# Tuning a nanobody against 4-carboxymuconolactone decarboxylase

The target was 4-carboxymuconolactone decarboxylase from Actinomycetota, possibly just one domain of the protein. The site combined a largely helical surface, carrying both hydrophobic and charged side chains, with a neighbouring loop.

Target sequence: MTEPSDELRRRGLERMAEVYGFEFQDGAGDFWRYTTDHLFADIWNRPGLSTRDRRLMIIGLLAATGTIDVLGIQLPAAYKNGELDEDELREIVIFLSHYVGWPTGAKLNTLVEEVIGRGR

Starting nanobody: EVQLVESGGGLVQPGGSLTLSCAASGFNIIYNLMAWYRQAPGKKRELVAGIVTLGFTYYDDSVKGRFTISRDNAKNSVYLQMNSLRAEDTAVYYCARAWGWDDIDDVDVWGQGTLVTVSS

Modelled complex:
């Protein structure tokens, strides 16, 4: 009954929910298929790096590209999932600000402090 | 202080339309998961729709295709466009900020609610 692509889709959506902390509804199209069926079903499940390690890499990438709005998914997930505590989140702000610059760092700081404030 | 204020509720005939608004203050909706819940008389509060950064959305099956969640980041506001309304849509509608939409206990800020009545 279940086609291999159906199982990959299910696995991908489950992994997305684990990584982001909430359930995603399925989508359509090739971009979505590669996102669920490959990026999440396979790449995010590879054993060579932990979820936390991969998260830190993505946070750095998003800060460097100035894609701060996508950090609005990544940082709450990392905090809720227990991957990063408030001290670590604040260290990330300081560290990345020295590489990406203070204007981007200020936006990152605002987002991190908002996330931490919810947890108090 | 963190607040959510809903508006736009009212009396509407079956098949009609309404737009609900939710003005957020004390935090930035762009970095947060926002959702609409509803509670009909004698029923539990249930998820209607959710939205998070990048425009990822979630819709309950009972409203999919009829309701649209959206946001205006400049106004720090979330909206629920309700079309093809039915008597079963009668409820108090609540705006929410949450860590996720999988579990109602993940909601950390509720609005006061706005009543929608669908009757002939």
């Amino acid at each position: 009954m279940t086609e291999p692509s159906d199982e990959l889709r299910r696995r991908g959506l489950e992994r997305m929910a684990e990584v982001y902390g909430f359930e995603f509804q399925d989508g359509a199209g090739d971009f979505w298929r590669y996102t669920t069926d490959h990026l999440f079903a396979d790449i995010w499940n590879r054993p060579g790096l932990s979820t936390r390690d991969r998260r830190l890499m993505i946070i750095g990438l998003l800060a460097a590209t100035g894609t701060i709005d996508v950090l609005g998914i990544q940082l709450p997930a990392a905090y809720k999932n227990g991957e990063l505590d408030e001290d670590e989140l604040r260290e990330i702000v300081i560290f990345l600000s020295h590489y990406v610059g203070w204007p981007t760092g200020a936006k990152l700081n605002t987002l991190v402090e908002e996330v931490i404030g919810r947890g108090r | 202080e963190v607040q959510l204020v809903e508006s736009g509720g009212g009396l509407v005939q079956p098949g009609g339309s309404l737009t609900l608004s939710c003005a957020a203050s004390g935090f930035n909706i762009i970095y947060n998961l926002m959702a609409w819940y509803r509670q009909a008389p004698g029923k539990k509060r249930e998820l209607v729709a959710g939205i998070v950064t990048l425009g990822f959305t979630y819709y309950d099956d009972s409203v999919k295709g009829r309701f649209t969640i959206s946001r205006d980041n400049a106004k720090n506001s979330v909206y629920l466009q309700m079309n093809s309304l039915r008597a079963e849509d009668t409820a108090v509608y609540y705006c929410a900020r949450a860590w996720g939409w999988d579990d109602i206990d993940d909601v950390d800020v509720w609005g006061q609610g706005t009543l929608v009545t669908v009757s002939s």

All structures here were computed, and every verdict on binding is a prediction from the modelled interface, not a measurement. Residues are numbered sequentially along each chain, not by an antibody scheme.

In the starting model, the binder's CDR1 lay against target I68, D69 and E114. CDR2 stretched from the target's D69–I73 helical segment to its F22–Q25 loop. CDR3 reached that loop too, along with a helical patch around target P76, Y79 and R118. Substitutions were always in the binder, and each mutant was built on and compared with the current lead, meaning the best design up to that point.

## CDR1 and the target's F22 loop

N28→Y + I30→V + L33→Y, all in CDR1, was predicted to be strongly deleterious. Originally, the backbone of N28 hydrogen-bonded to target E114, I30 rested against target D69, and L33 met target F22. The mutant could not be placed reliably on the target, so its contacts are unknown. Either tyrosine may have been too bulky, but the effects could not be separated.

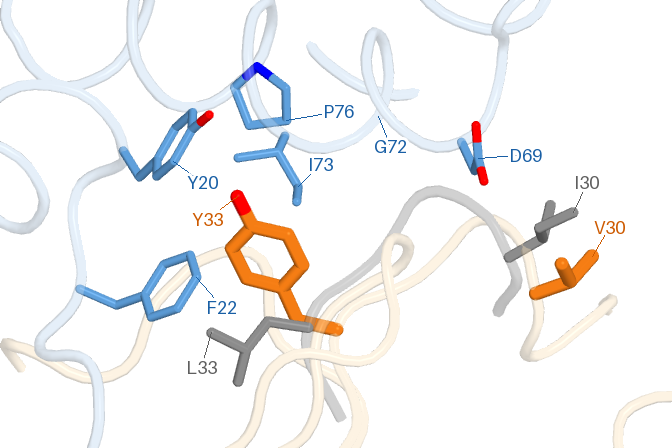
L33→Y and I30→V near target F22, D69 and I73, with old side chains in gray, new ones in orange and target residues in blue. Here and below, any dashes link polar atoms that lie close in one sampled model; the description keeps to bonds found in a majority of the models.

The modelled interaction got weaker with N28→F + W101→N. In CDR1, F28 only grazed target E114, without the backbone hydrogen bond. In CDR3, N101 still touched target F22 and bonded to the E23 backbone as the tryptophan had, and it also leaned on E23. Its neighbour D102, however, lost its hold on both residues. A replacement can keep its own contacts while the loop around it suffers, though either substitution could have caused the decline.

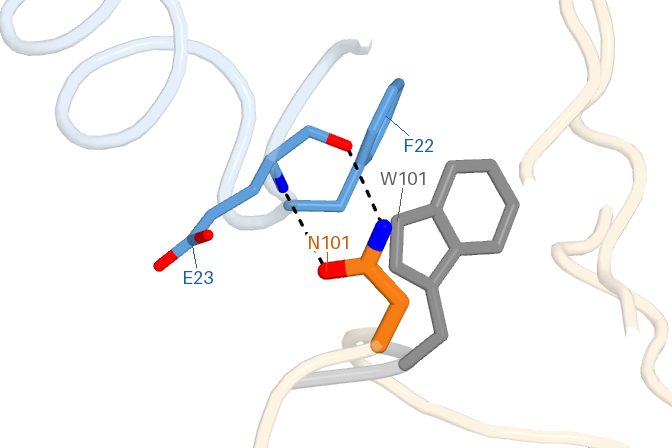
W101→N beside target F22 and E23.

D102→N in CDR3 was predicted to be neutral. The aspartate had sat close to target E23, another negative charge. Asparagine removed that pairing while keeping the contacts with target F22 and E23, including the backbone hydrogen bond. Elsewhere, binder T53 lost its bond to the target D69 backbone. Any relief of repulsion brought no net gain, and the starting design remained the lead.

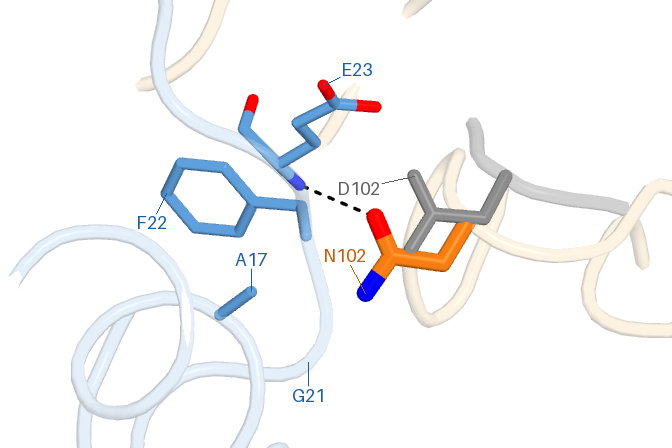
D102→N with target G21, F22 and E23.

## The helical faces and the Q25 edge

T53→S in CDR2 left predicted binding essentially unchanged. Serine kept the hydrogen bond to the target D69 backbone and stayed against D69 and I73, giving up only the contact with G72. Threonine's extra methyl group therefore seemed dispensable. The substitution was not retained.

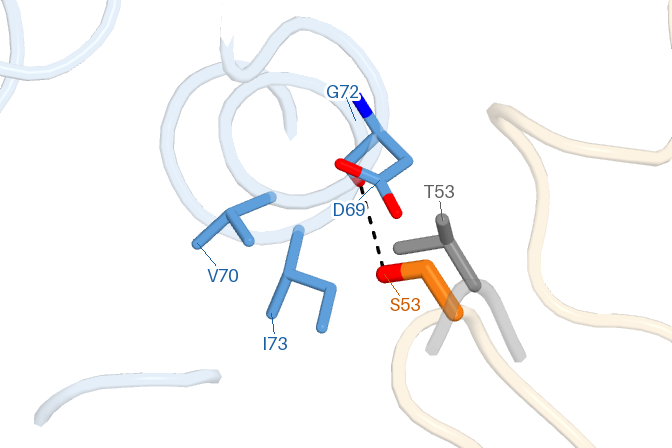
T53→S against target D69, G72 and I73.

The CDR3 pair R97→W + W99→D was predicted to diminish binding sharply. R97 had lain against target R118 despite their shared positive charge, while W99 spread across target P76, Y79, K80, V115 and R118. No trustworthy bound arrangement emerged for the mutant. A short carboxylate is a poor substitute for an indole on a surface of rings and aliphatic side-chain stems, which is a plausible explanation, although the new bulk at 97 may also have mattered.

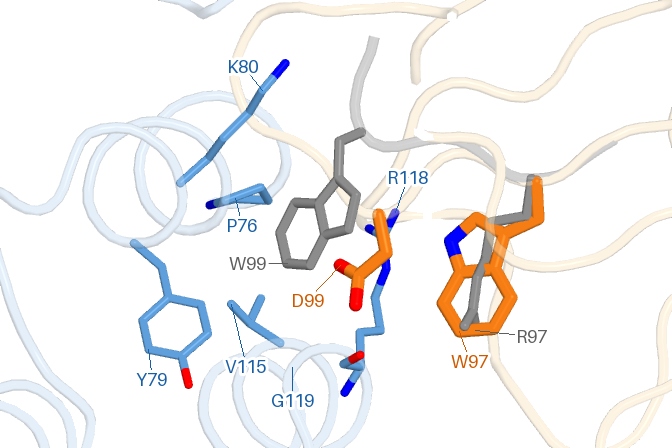
R97→W and W99→D, laid onto the earlier design's pose, near target P76, Y79, V115 and R118.

Y58→N + Y59→N + R97→D, spanning CDR2 and CDR3, was predicted to be deleterious. Locally the chemistry looked attractive. D97 turned the like-charge pairing with target R118 into a salt bridge, N58 stayed against target Q25 and added a bond to the E23 backbone, and N59 kept the backbone bond to Q25. But binder N32 lost its hydrogen bond to target E114, and binder T53 lost both its bond to D69 and its contact with I73. Those losses may have outweighed the new interactions.

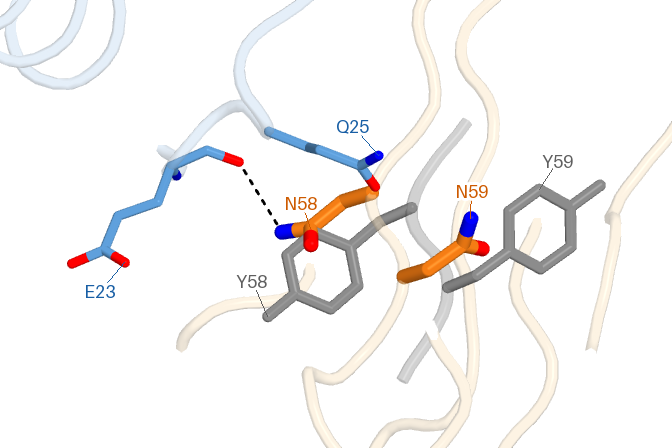
Y58→N and Y59→N alongside target E23 and Q25.

With I30→V in CDR1 + Y59→F in CDR2, the modelled interaction stayed about the same. The shorter valine largely withdrew from target D69. Position 59 bonded to target Q25 through its backbone, so removing the tyrosine hydroxyl left that bond intact. Neither trimmed group appeared important, and the lead did not change.

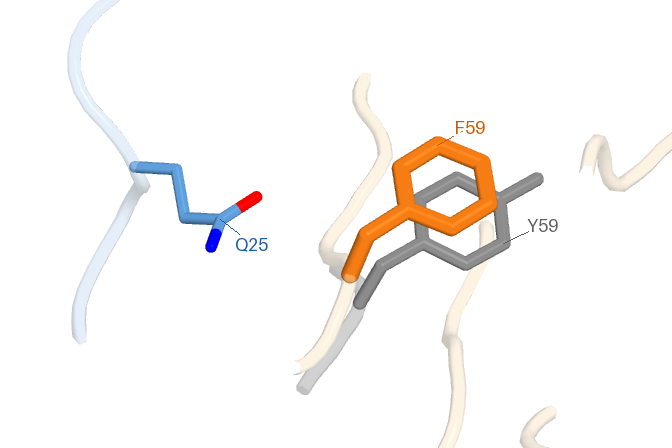
Y59→F next to target Q25.

T53→A + T57→I, both in CDR2, was predicted to boost binding. Alanine gave up the hydrogen bond to target D69 and the contact with G72, but remained against D69 and I73. Position 57 hardly reached target Q25 before or after. Nearby, binder F56 gained a contact with target Y20, while binder Y31 lost target L111. A smaller residue at 53 may have let CDR2 settle differently, or isoleucine may have supported the local backbone. Both substitutions went into the new lead.

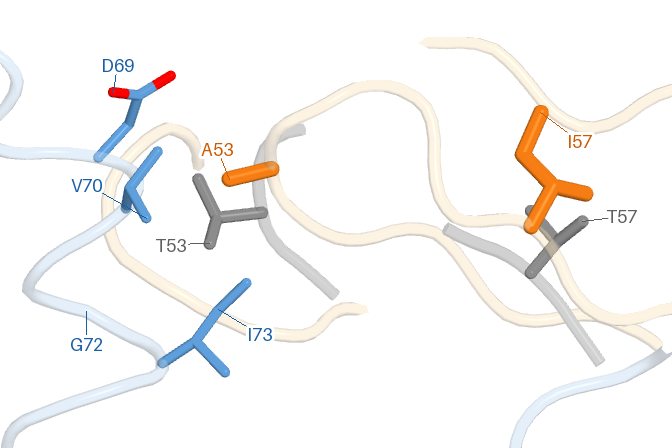
T53→A and T57→I with target D69, V70, G72 and I73.

On its own, Y58→N in CDR2 was predicted to be neutral. Asparagine lay against target Q25 as tyrosine had and added a hydrogen bond to it, while binder I30 picked up contact with target D69. An exposed hydrogen bond often gains little because it replaces bonds to water, which may have applied here. The lead kept Y58.

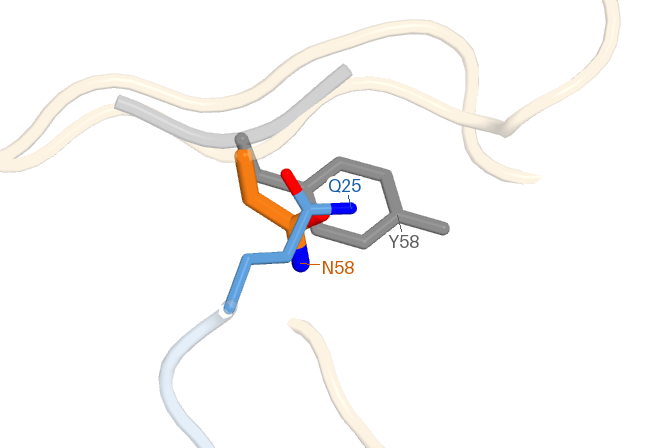
Y58→N beside target Q25.

A53→R in CDR2 made the modelled interaction much weaker. Arginine formed a salt bridge with target D69 but lost alanine's contact with I73. Binder F56 also left target Y20, and binder Y31 traded target D69 for L111. As a single substitution, this was good evidence that a long, charged side chain suited the position poorly even with an opposite charge available, probably because it disturbed the surrounding fit.

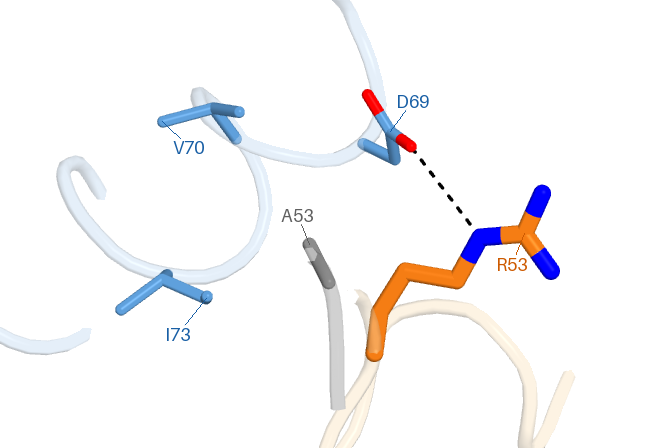
A53→R near target D69, V70 and I73.

## CDR3 and CDR2 around the F22 loop

G100→S in CDR3 was predicted to be beneficial. Glycine had only brushed target F22, whereas serine sat against it. Binder F56 gained contact with the same ring, and binder I30 with target D69. A small side chain may have filled spare room beside F22, and replacing glycine may also have made the loop less flexible. S100 was carried forward in the current lead.

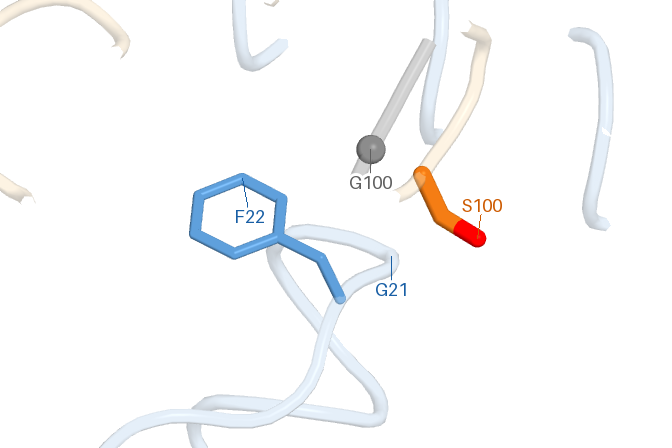
G100→S next to target G21 and F22.

W99→Y + D102→K, both in CDR3, was predicted to diminish binding greatly. Tyrosine retained target P76, Y79, K80 and R118, but exchanged close packing against V115 for hydrogen bonds to the backbones of V115 and G119. Lysine might have seemed a natural partner for target E23, yet it touched only G21, abandoning the aspartate's contacts with F22 and E23. A new salt bridge from binder R97 to target E114 did not compensate. The smaller ring, the lost loop contacts or both could have been responsible.

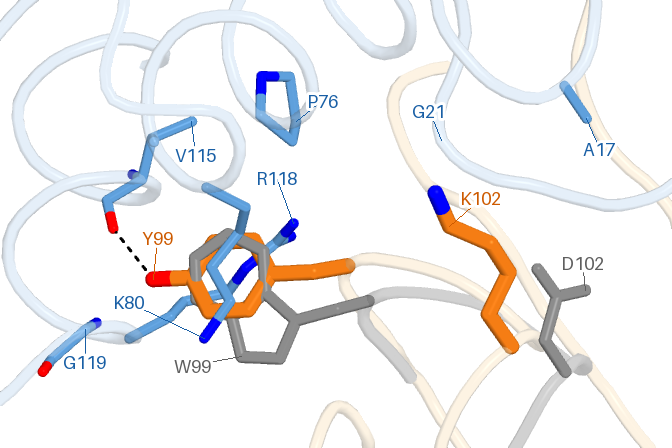
W99→Y and D102→K with target G21, P76, V115 and G119.

The modelled interaction also got far weaker with the adjacent CDR3 substitutions W101→F + D102→Y. Both original residues had hydrogen-bonded to the target E23 backbone, and neither replacement did. F101 stayed on target F22, while Y102 lay against target A17 and E23. Binder F56 lost target Y20 and I73 as well. Aromatic surface alone apparently could not replace the original fit along this loop.

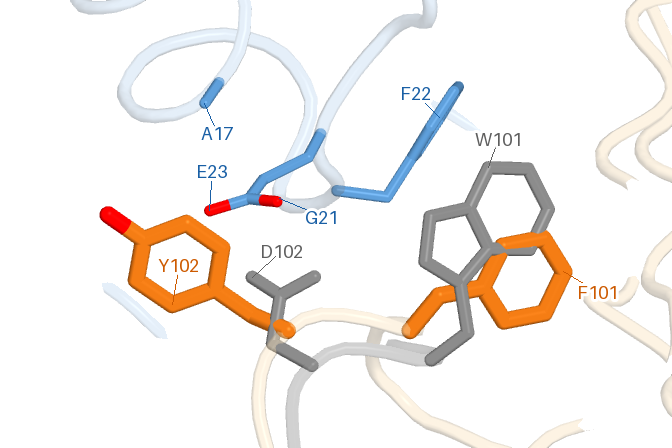
W101→F and D102→Y around target A17, F22 and E23.

In CDR2, A53→N + F56→K was predicted to be highly deleterious. F56 had nestled among target Y20, F22, F24 and I73, and lysine kept only F24. N53 hydrogen-bonded to the target D69 backbone but lost alanine's contact with I73. Putting a charge into an aromatic, hydrophobic cluster was a likely cost, though the change at 53 may have shared the blame.

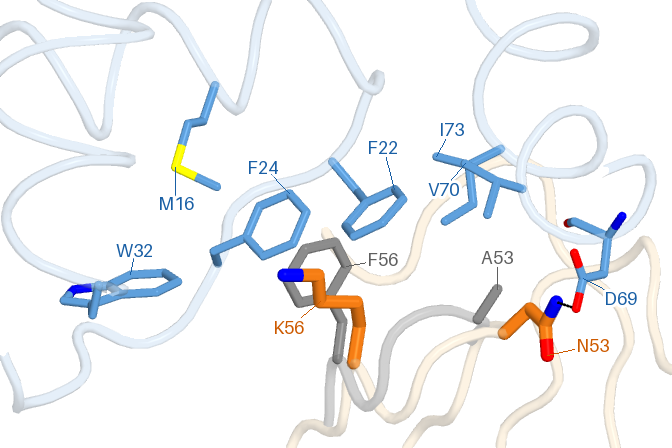
A53→N and F56→K among target F22, F24, D69 and I73.

Y59→H in CDR2 + W101→E in CDR3 weakened the modelled interaction markedly. H59 lost the backbone bond to target Q25 and scarcely reached that residue. E101 kept the contact with target F22 and the bond to the E23 backbone, but it put an acid against E23 and offered far less nonpolar surface than tryptophan. Binder F56 also lost target Y20 and F22, and binder N32 its bond to target E114, suggesting a disturbance well beyond the substituted positions.

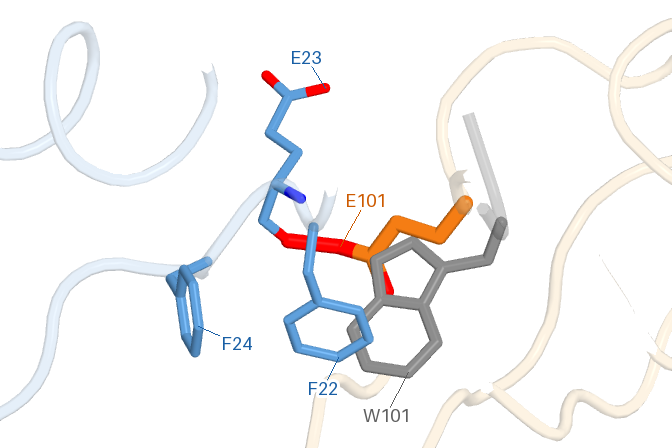
W101→E beside target F22, E23 and F24.

A53→T + Y58→N + D102→G, across CDR2 and CDR3, was predicted to diminish binding. T53 and N58 preserved the existing contacts and added hydrogen bonds to target D69 and Q25, respectively. Glycine at 102 made no lasting contact where aspartate had held target F22 and E23. Since Y58→N alone had been neutral in an earlier lead, suspicion fell mainly on the glycine and the return to threonine.

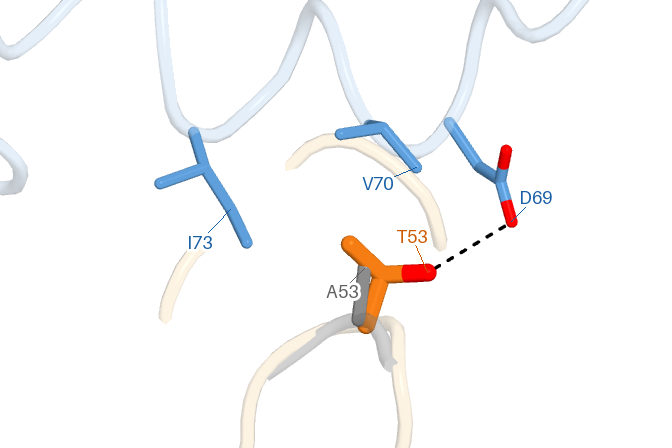
A53→T against target D69, V70 and I73.

S100→N in CDR3 made no appreciable difference to predicted binding. Asparagine met target F22 as serine had, and binder W99 gained a contact with target G119. The position evidently had room for a somewhat larger polar residue but drew no advantage from it, so the lead kept serine.

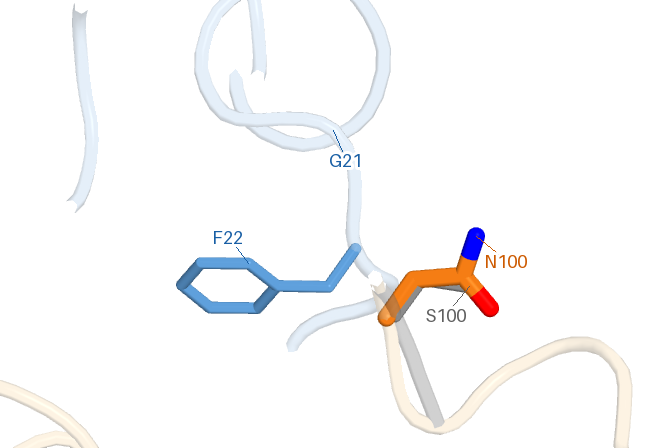
S100→N next to target G21 and F22.

With N28→T in CDR1 + D102→N + I104→P in CDR3, the modelled interaction got stronger, and all three were kept. Position 28 only skimmed target E114 before and after, and position 104 had no persistent target contact. N102 preserved the hold on target F22 and E23 without the like-charge pairing. Binder W99 gained target G119, while binder I30 lost target D69. These contacts do not clearly explain the gain, especially as D102→N alone had been neutral in the starting design. Proline may have stiffened CDR3, but it was never tested separately.

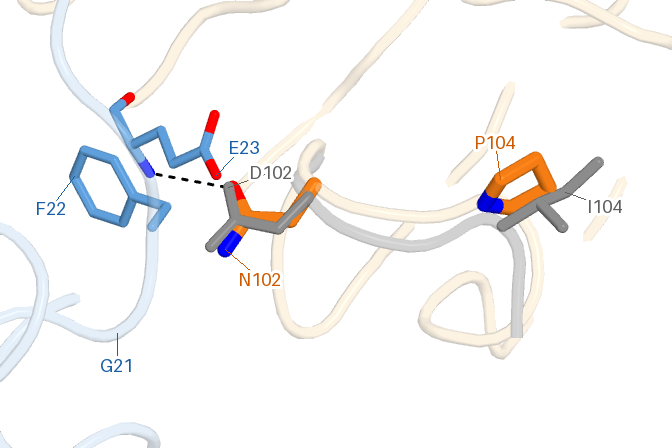
D102→N and I104→P with target G21, F22 and E23.

## The interface as a whole

That last mutant was the best design overall, carrying N28→T + T53→A + T57→I + G100→S + D102→N + I104→P. It was predicted to bind far better than the starting nanobody, and its interface was modelled with confidence.

Final nanobody: EVQLVESGGGLVQPGGSLTLSCAASGFTIIYNLMAWYRQAPGKKRELVAGIVALGFIYYDDSVKGRFTISRDNAKNSVYLQMNSLRAEDTAVYYCARAWSWNDPDDVDVWGQGTLVTVSS

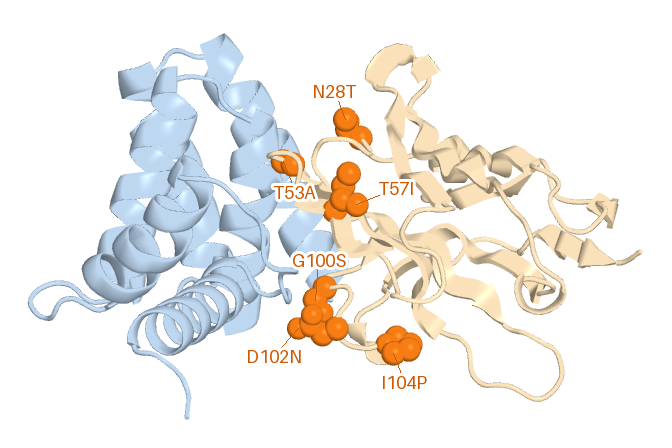
The final complex, with the target in pale blue, the binder in pale orange and side chains that differ from the start as orange spheres.

The predictions favored a binder that surrounded target F22, here with L33, V52, F56 and CDR3 positions 100–102. The preferred set was phenylalanine at 56, a small polar residue such as serine or asparagine at 100, tryptophan at 101, and asparagine or aspartate at 102 to bond with the target E23 backbone.

On the helices, they favored a small residue at binder position 53 against target D69 and I73, best of all alanine accompanied by I57. They also favored keeping W99 across the target's P76, Y79 and V115 patch, although the evidence for W99, F56 and W101 came only from combined substitutions. Binder N32, D108 and the A98 backbone supplied polar contacts to target R118 but were never varied. Positions 30, 58 and 59 tolerated valine, asparagine and phenylalanine, respectively.

The predictions argued against a long side chain at 53, against charges in place of the aromatics at 56, 99 and 101, and against replacements at 102 that lost the backbone bond to the target loop. New salt bridges and hydrogen bonds did not rescue mutants that gave up the existing close fit.